An exposed tyrosine, lying on a strand beside a helix and between loops rich in charged residues, marked the binding site on small ribosomal subunit protein bS16 from Desulforudis audaxviator. All structures and binding outcomes described here were computed, and none came from an experiment.

Target sequence: MAVKIRLKRMGAKRDPFYRIVVSDARSPRDGRFIEQIGYYDPLEEPARISVDEAKARVWLQQGAQMTETVRSLFKKSGVLERLGAERAEERG

Starting minibinder, 64 residues: SEEELRDSKIVQALGRVSDMPIPGPEKRRIKRKLIRILERDFPAAAGMSDEELIAAALAEPDED

This is the structural model for those sequences.
């Protein structure tokens, strides 16, 4: 089963708020998800991202794919570097 | 889908505004204009870069 880490839009019209979720790649995009691993509030100052890095690490180690948007957020927030540094160390 | 592409554009453009060296109230104003453009004008706005979206937001009249 292919899974991906993606954003799920919440919040009101003109007031976006996103959950960071793991879902089956074949599931409807606004449908069910397997697990929430964080959230992103782009309207906060500074913008607020919260990621459960232990959960994110497990899913990525199992081959979960990040959407481009999630990858960009994780890179900008430093999450991707922290997770990638551990993986890079393992590969040598 | 069209909704995922729109949300991707929103997140990327708002992230760009967050990095701008401007006061927080101005960031929030520009961010709201970007959201209005992308929610109103999609899919026509799908081809716009972050720079083009920000330029359009700067030209956008204030919300009534």
């Amino acid at each position: 089963m292919a899974v991906k880490i993606r954003l799920k839009r919440m919040g009101a019209k003109r007031d976006p708020f996103y959950r960071i979720v793991v879902s089956d790649a074949r599931s409807p995009r606004d449908g069910r998800f397997i697990e929430q691993i964080g959230y992103y509030d782009p309207l906060e100052e500074p913008a607020r991202i919260s990621v459960d890095e232990a959960k994110a690490r497990v899913w990525l180690q199992q081959g979960a794919q990040m959407t481009e948007t999630v990858r960009s957020l994780f890179k900008k927030s430093g999450v991707l570097e922290r997770l990638g540094a551990e993986r890079a160390e393992e590969r040598g | 889908s069209e909704e995922e592409l729109r949300d991707s554009k929103i997140v990327q453009a708002l992230g760009r505004v967050s990095d701008m060296p401007i006061p927080g109230p101005e960031k929030r104003r520009i961010k709201r204009k970007l959201i209005r453009i992308l929610e109103r004008d999609f899919p026509a706005a799908a081809g716009m870069s972050d720079e083009e979206l920000i330029a359009a937001a700067l030209a956008e009249p204030d919300e009534d």

In the starting model, Val11 on the binder's first helix rested against that tyrosine, Tyr40, and the target's Tyr18, Thr69 and Leu73. The second helix lay along the target loops carrying Arg14 and Pro42 to Glu45. Every mutation was in the binder, and each variant was built from and compared with the running best.

V11W+R36Y was predicted to improve binding. Trp11 gave up valine's contact with target Tyr18 but reached Ser72 and Lys76, while Tyr36 on the second helix met target Lys13, where arginine had found no steady partner. Either ring may have helped by covering more surface, and both were carried forward.

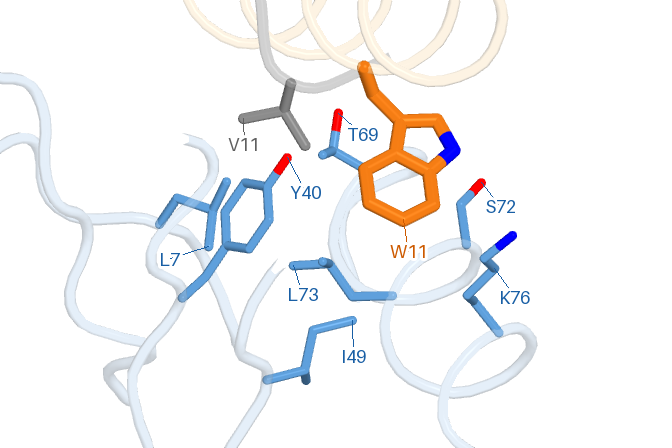
V11W near target Tyr40, Thr69, Leu73 and Lys76, with the old side chain gray, the new one orange and target residues blue. The close-ups each come from a single predicted structure, whose polar contacts are dashed; some don't hold up in repeat predictions, and the text doesn't count them.

S8D+W11V came out behind in the prediction. Asp8 on the first helix kept serine's backbone hydrogen bond to target Thr69, but Val11 no longer reached target Tyr40, Ser72 or Lys76, suggesting that it left this patch underfilled.

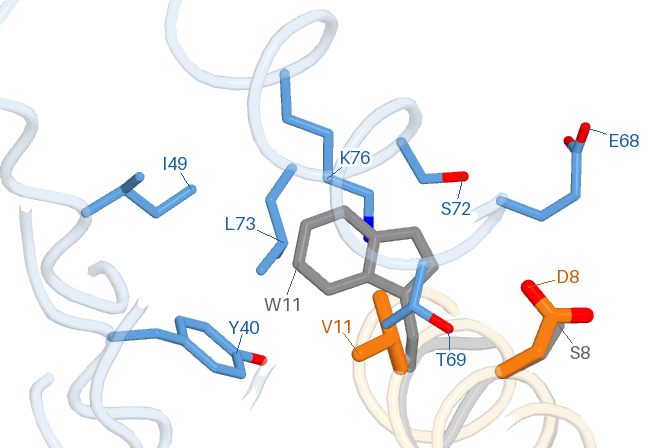
W11V and S8D beside target Tyr40, Glu68, Thr69 and Leu73.

W11S+R32W left predicted binding about the same and was not kept. The pose shifted, and Ser11 only grazed target Thr69. On the second helix, Trp32 traded arginine's hydrogen bond to the target Arg14 backbone for contact across Lys13, Arg14 and Pro16. A gain there may have offset a loss at position 11.

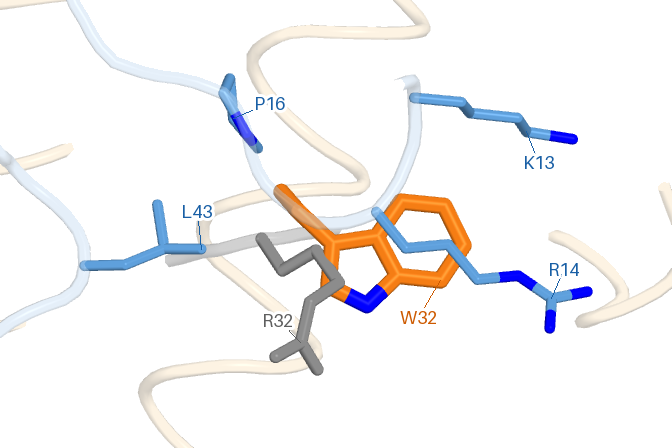
R32W with target Lys13, Arg14, Pro16 and Leu43.

S8D+G24A was slightly favored by the calculation. Asp8 retained the backbone bond to target Thr69, and Ala24 on the second helix touched target Glu45, which glycine had not steadily done. Alanine may also have stabilized the helix, though its effect was not isolated. Both mutations joined the running best.

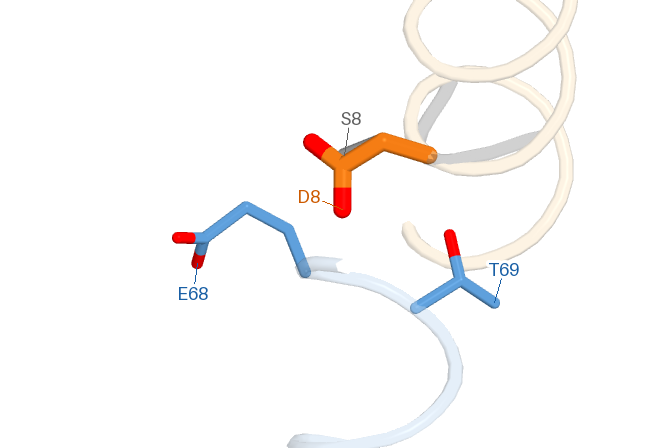
S8D next to target Glu68 and Thr69.

With D8L+E39D, the modelled interaction got weaker. Leu8 added packing against target Glu68 and Thr69, and the shorter Asp39 on the second helix preserved a salt bridge to target Arg9. These contacts did not explain the decline, although elsewhere the binder lost packing with target Lys13, Arg29 and Leu43.

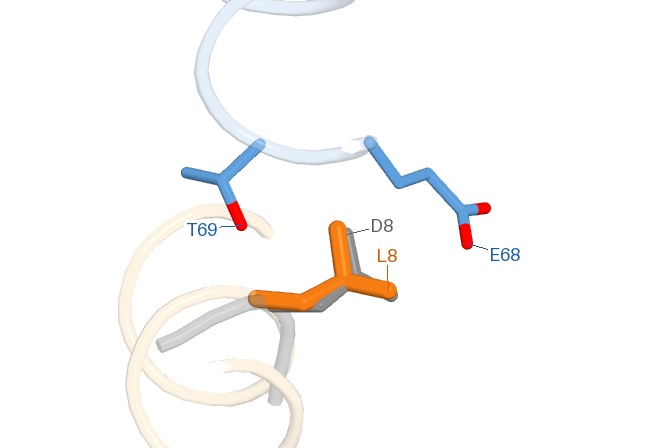
D8L alongside target Glu68 and Thr69.

W11T+R32Q was predicted to impair binding. Thr11 held target Tyr40 and Thr69 but fell short of Ser72, Leu73 and Lys76. Gln32 still bonded to the target Arg14 backbone but no longer lay against that residue, so reduced coverage at either position was a plausible cause.

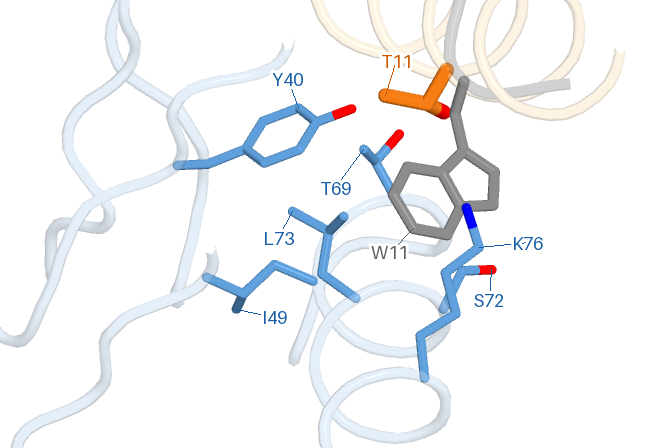
W11T among target Tyr40, Thr69, Ser72, Leu73 and Lys76.

W11M+R28L came out far behind in the prediction. Flexible Met11 lost tryptophan's contacts with target Ser72 and Lys76. Leu28 on the second helix kept arginine's contact with target Leu43 and added Glu44 and Glu45, but removing a positive charge beside those acids may have been costly.

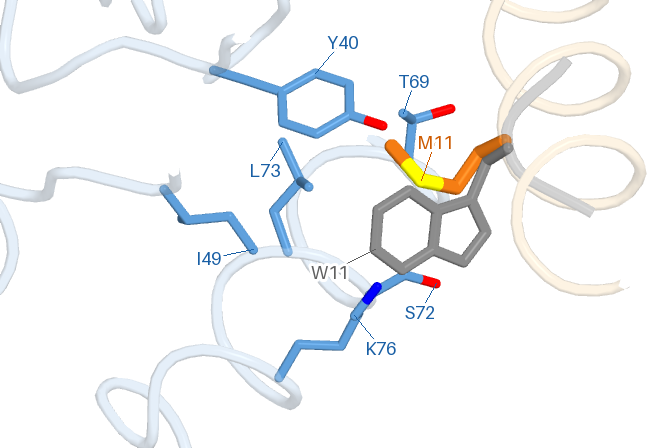
W11M facing target Tyr40, Thr69, Ser72, Leu73 and Lys76.

I35V+Y36R made little difference to predicted binding, and the running best stood. On the second helix, the smaller Val35 kept target Pro16 and released Pro42, while Arg36 lost tyrosine's hold on target Lys13 and Arg14. New polar contacts from binder Glu3 and Asp7 to target Arg29 may have compensated.

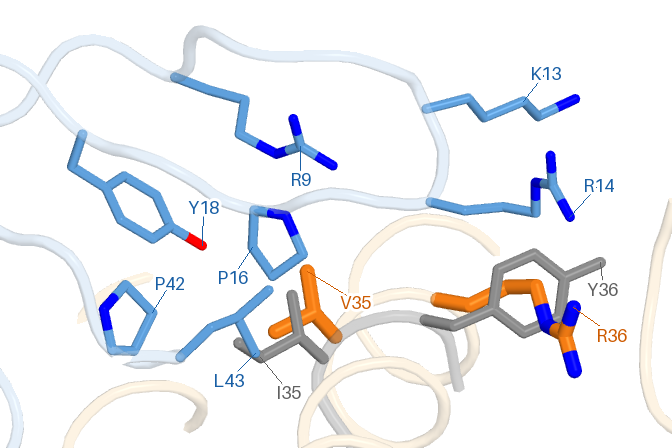
I35V and Y36R with target Lys13, Arg14, Pro16 and Pro42.

W11V+Y36R was disfavored by the calculation. In a shifted pose, Val11 picked up target Tyr18 but lost Ser72 and Lys76, and binder Glu4 parted from target Lys4 and Thr67. Arg36 put a positive charge near target Arg14, where tyrosine had made a hydrogen bond, possibly adding repulsion.

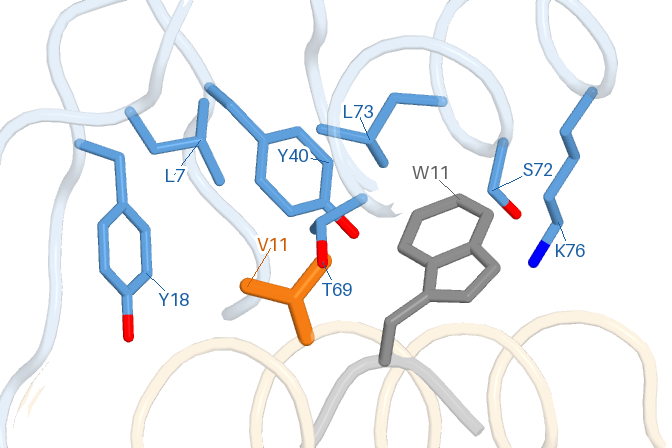
W11V amid target Tyr18, Tyr40, Thr69 and Leu73.

I35L+Y36R was predicted to weaken binding greatly. Leu35 kept target Pro16 but exchanged Pro42 for Arg14 and Leu43, and Arg36 sat near the like-charged target Arg14. Binder Glu4 and Asp8 also lost their earlier contacts. Only residue 35 distinguished this variant from I35V+Y36R, so leucine fared worse than valine in that setting, perhaps because a beta-branched shape fitted better.

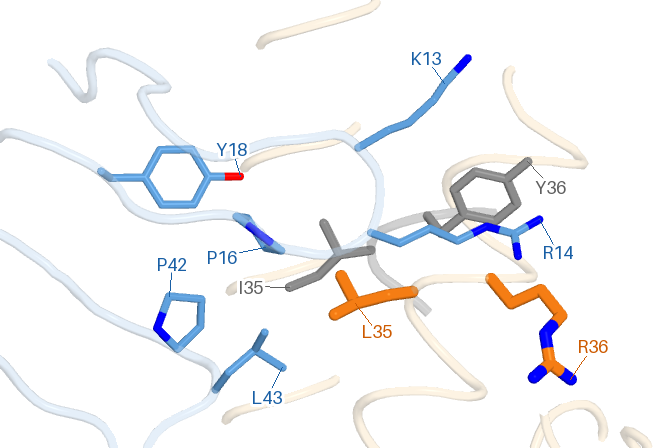
I35L and Y36R near target Lys13, Arg14, Pro16 and Leu43.

With E4W+Y36Q, the modelled interaction got much weaker. Glu4, early in the first helix, had paired with target Lys4 and leaned on Thr67, and Tyr36 had lain against target Lys13 and Arg14. Tryptophan could not supply that charge pairing, but the binder could not be placed reliably, leaving the new contacts and the cause uncertain.

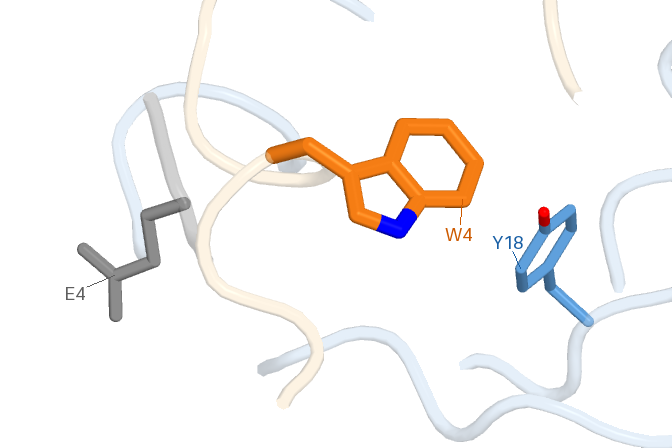
E4W with target Tyr18, the old binder laid onto the new pose.

W11L+K27R was strongly disfavored by the calculation. Arg27 on the second helix preserved lysine's salt bridge to target Glu45. Leu11 contacted target Leu7 and Tyr18 in place of Ser72, Leu73 and Lys76, and binder Glu4 lost its bridge to target Lys4. The contacts thus pointed toward the first helix, without proving it responsible.

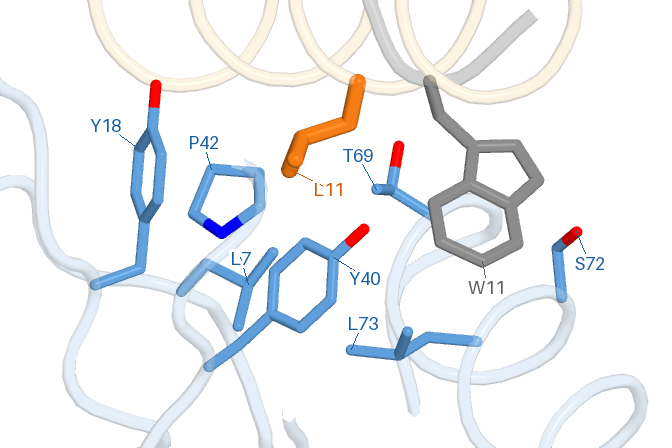
W11L among target Leu7, Tyr18, Tyr40, Thr69 and Leu73.

W11F+K31Q came out slightly behind in the prediction. Phe11 retained all of tryptophan's target partners except Lys76, suggesting that another aromatic ring was a fair substitute. On the second helix, Gln31 merely brushed the target loop where lysine had bonded to the Pro42 and Glu44 backbones and paired with Glu45. Binder Arg28 took over the Glu44 and Glu45 interactions, perhaps softening the loss.

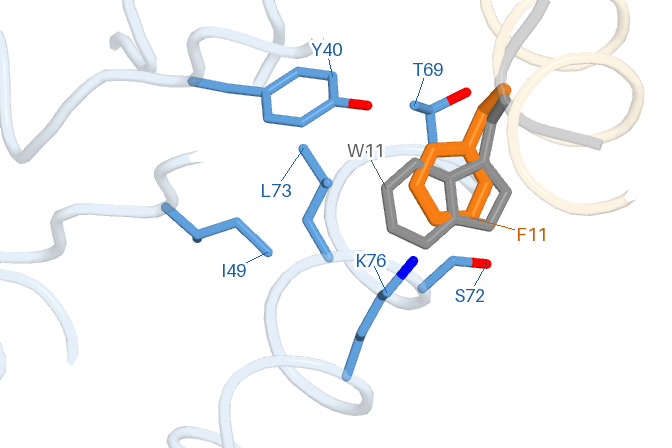
W11F beside target Tyr40, Thr69, Ser72, Leu73 and Lys76.

E4D+R32W was predicted to strengthen binding. Asp4 kept target Lys4 and Thr67 and added a salt bridge to target Arg6. Trp32 gave up arginine's backbone bond but extended its packing from target Arg14 and Leu43 to Lys13 and Pro16. A broad, neutral ring plausibly suited the proline and the hydrocarbon stems of this basic loop. Both mutations entered the running best, their separate shares unknown.

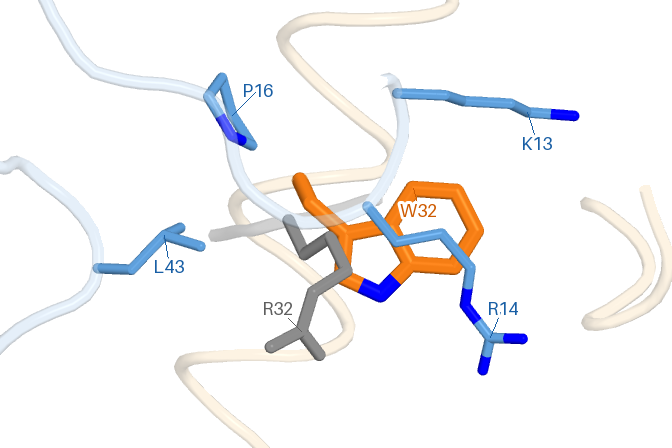
R32W against target Lys13, Arg14, Pro16 and Leu43.

W11V+W32R made the modelled interaction far weaker. Val11 retained only target Tyr40 and Thr69, while Arg32 regained the bond to the target Arg14 backbone but lost Lys13 and Pro16. Thinner packing on both helices was a likely explanation.

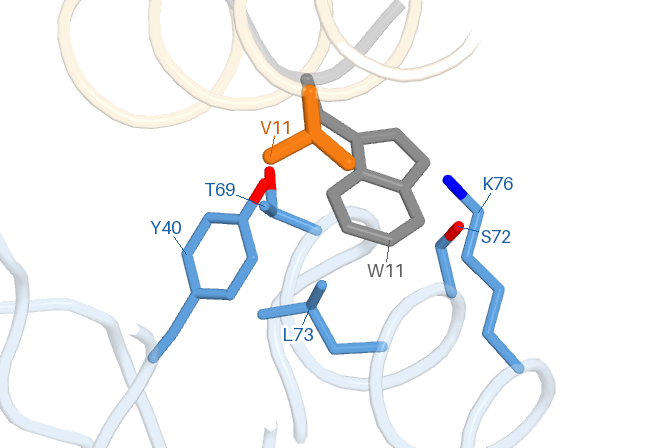
W11V with target Tyr40, Thr69, Ser72, Leu73 and Lys76.

D7R+D62Q was predicted to impair binding severely. Asp7 on the first helix had only skimmed target Leu7, Tyr18 and Thr69, and Asp62 in the binder's tail had scarcely met target Arg14. No dependable pose emerged, so contacts offered no explanation, though making the binder more positive may have suited this largely basic site poorly.

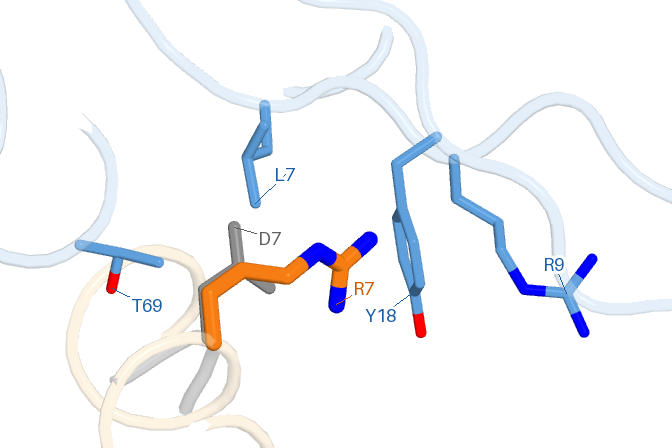
D7R near target Leu7, Arg9, Tyr18 and Thr69.

W32R+Y36R fell far behind in the prediction. Arg32 bonded to the target Arg14 backbone but kept only Leu43 of tryptophan's packing partners, and Arg36 let go of target Lys13. Binder Asp4 also lost its salt bridges. Replacing both rings with positive charges beside a basic loop may have unsettled the wider interface.

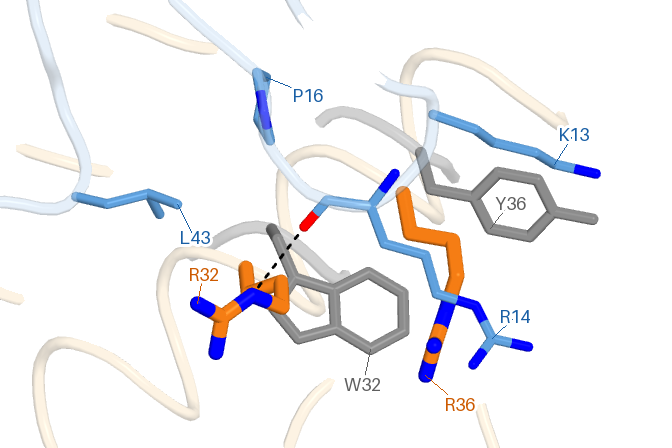
W32R and Y36R beside target Lys13, Arg14, Pro16 and Leu43.

The best design overall carried E4D+S8D+V11W+G24A+R32W+R36Y. It came out far ahead of the start in the prediction, with a confidently modelled interface.

Final sequence: SEEDLRDDKIWQALGRVSDMPIPAPEKRRIKWKLIYILERDFPAAAGMSDEELIAAALAEPDED

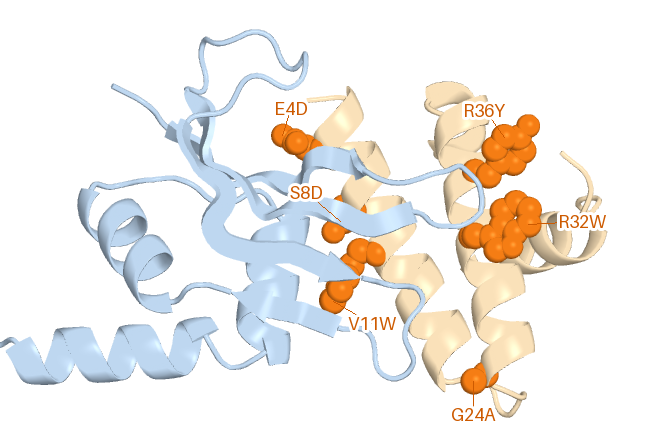
The whole final complex, with the target pale blue, the binder pale orange and side chains that differ from the start as orange spheres.

The predictions favored a binder with a large aromatic residue on each contacting helix, although mutations came in pairs and individual roles remained largely inferred. Position 11 did best with tryptophan, spanning target Tyr40 and the helix from Thr69 to Lys76, and phenylalanine came closest to reproducing that coverage. Tryptophan at position 32 covered target Lys13, Arg14, Pro16 and Leu43, supported by isoleucine or possibly valine at 35 and a more dispensable tyrosine at 36.

Around these, the favored design matched the target's charges, with aspartate at binder position 4 for target Lys4 and Arg6, glutamates at 3 and 39 for target Arg29 and Arg9, and lysines at 27 and 31 for target Glu45, which alanine at 24 also touched. The calculation generally went against variants with a small or nonaromatic residue at 11, leucine at 35, arginine in place of tryptophan at 32, or no acid at 4 or 7.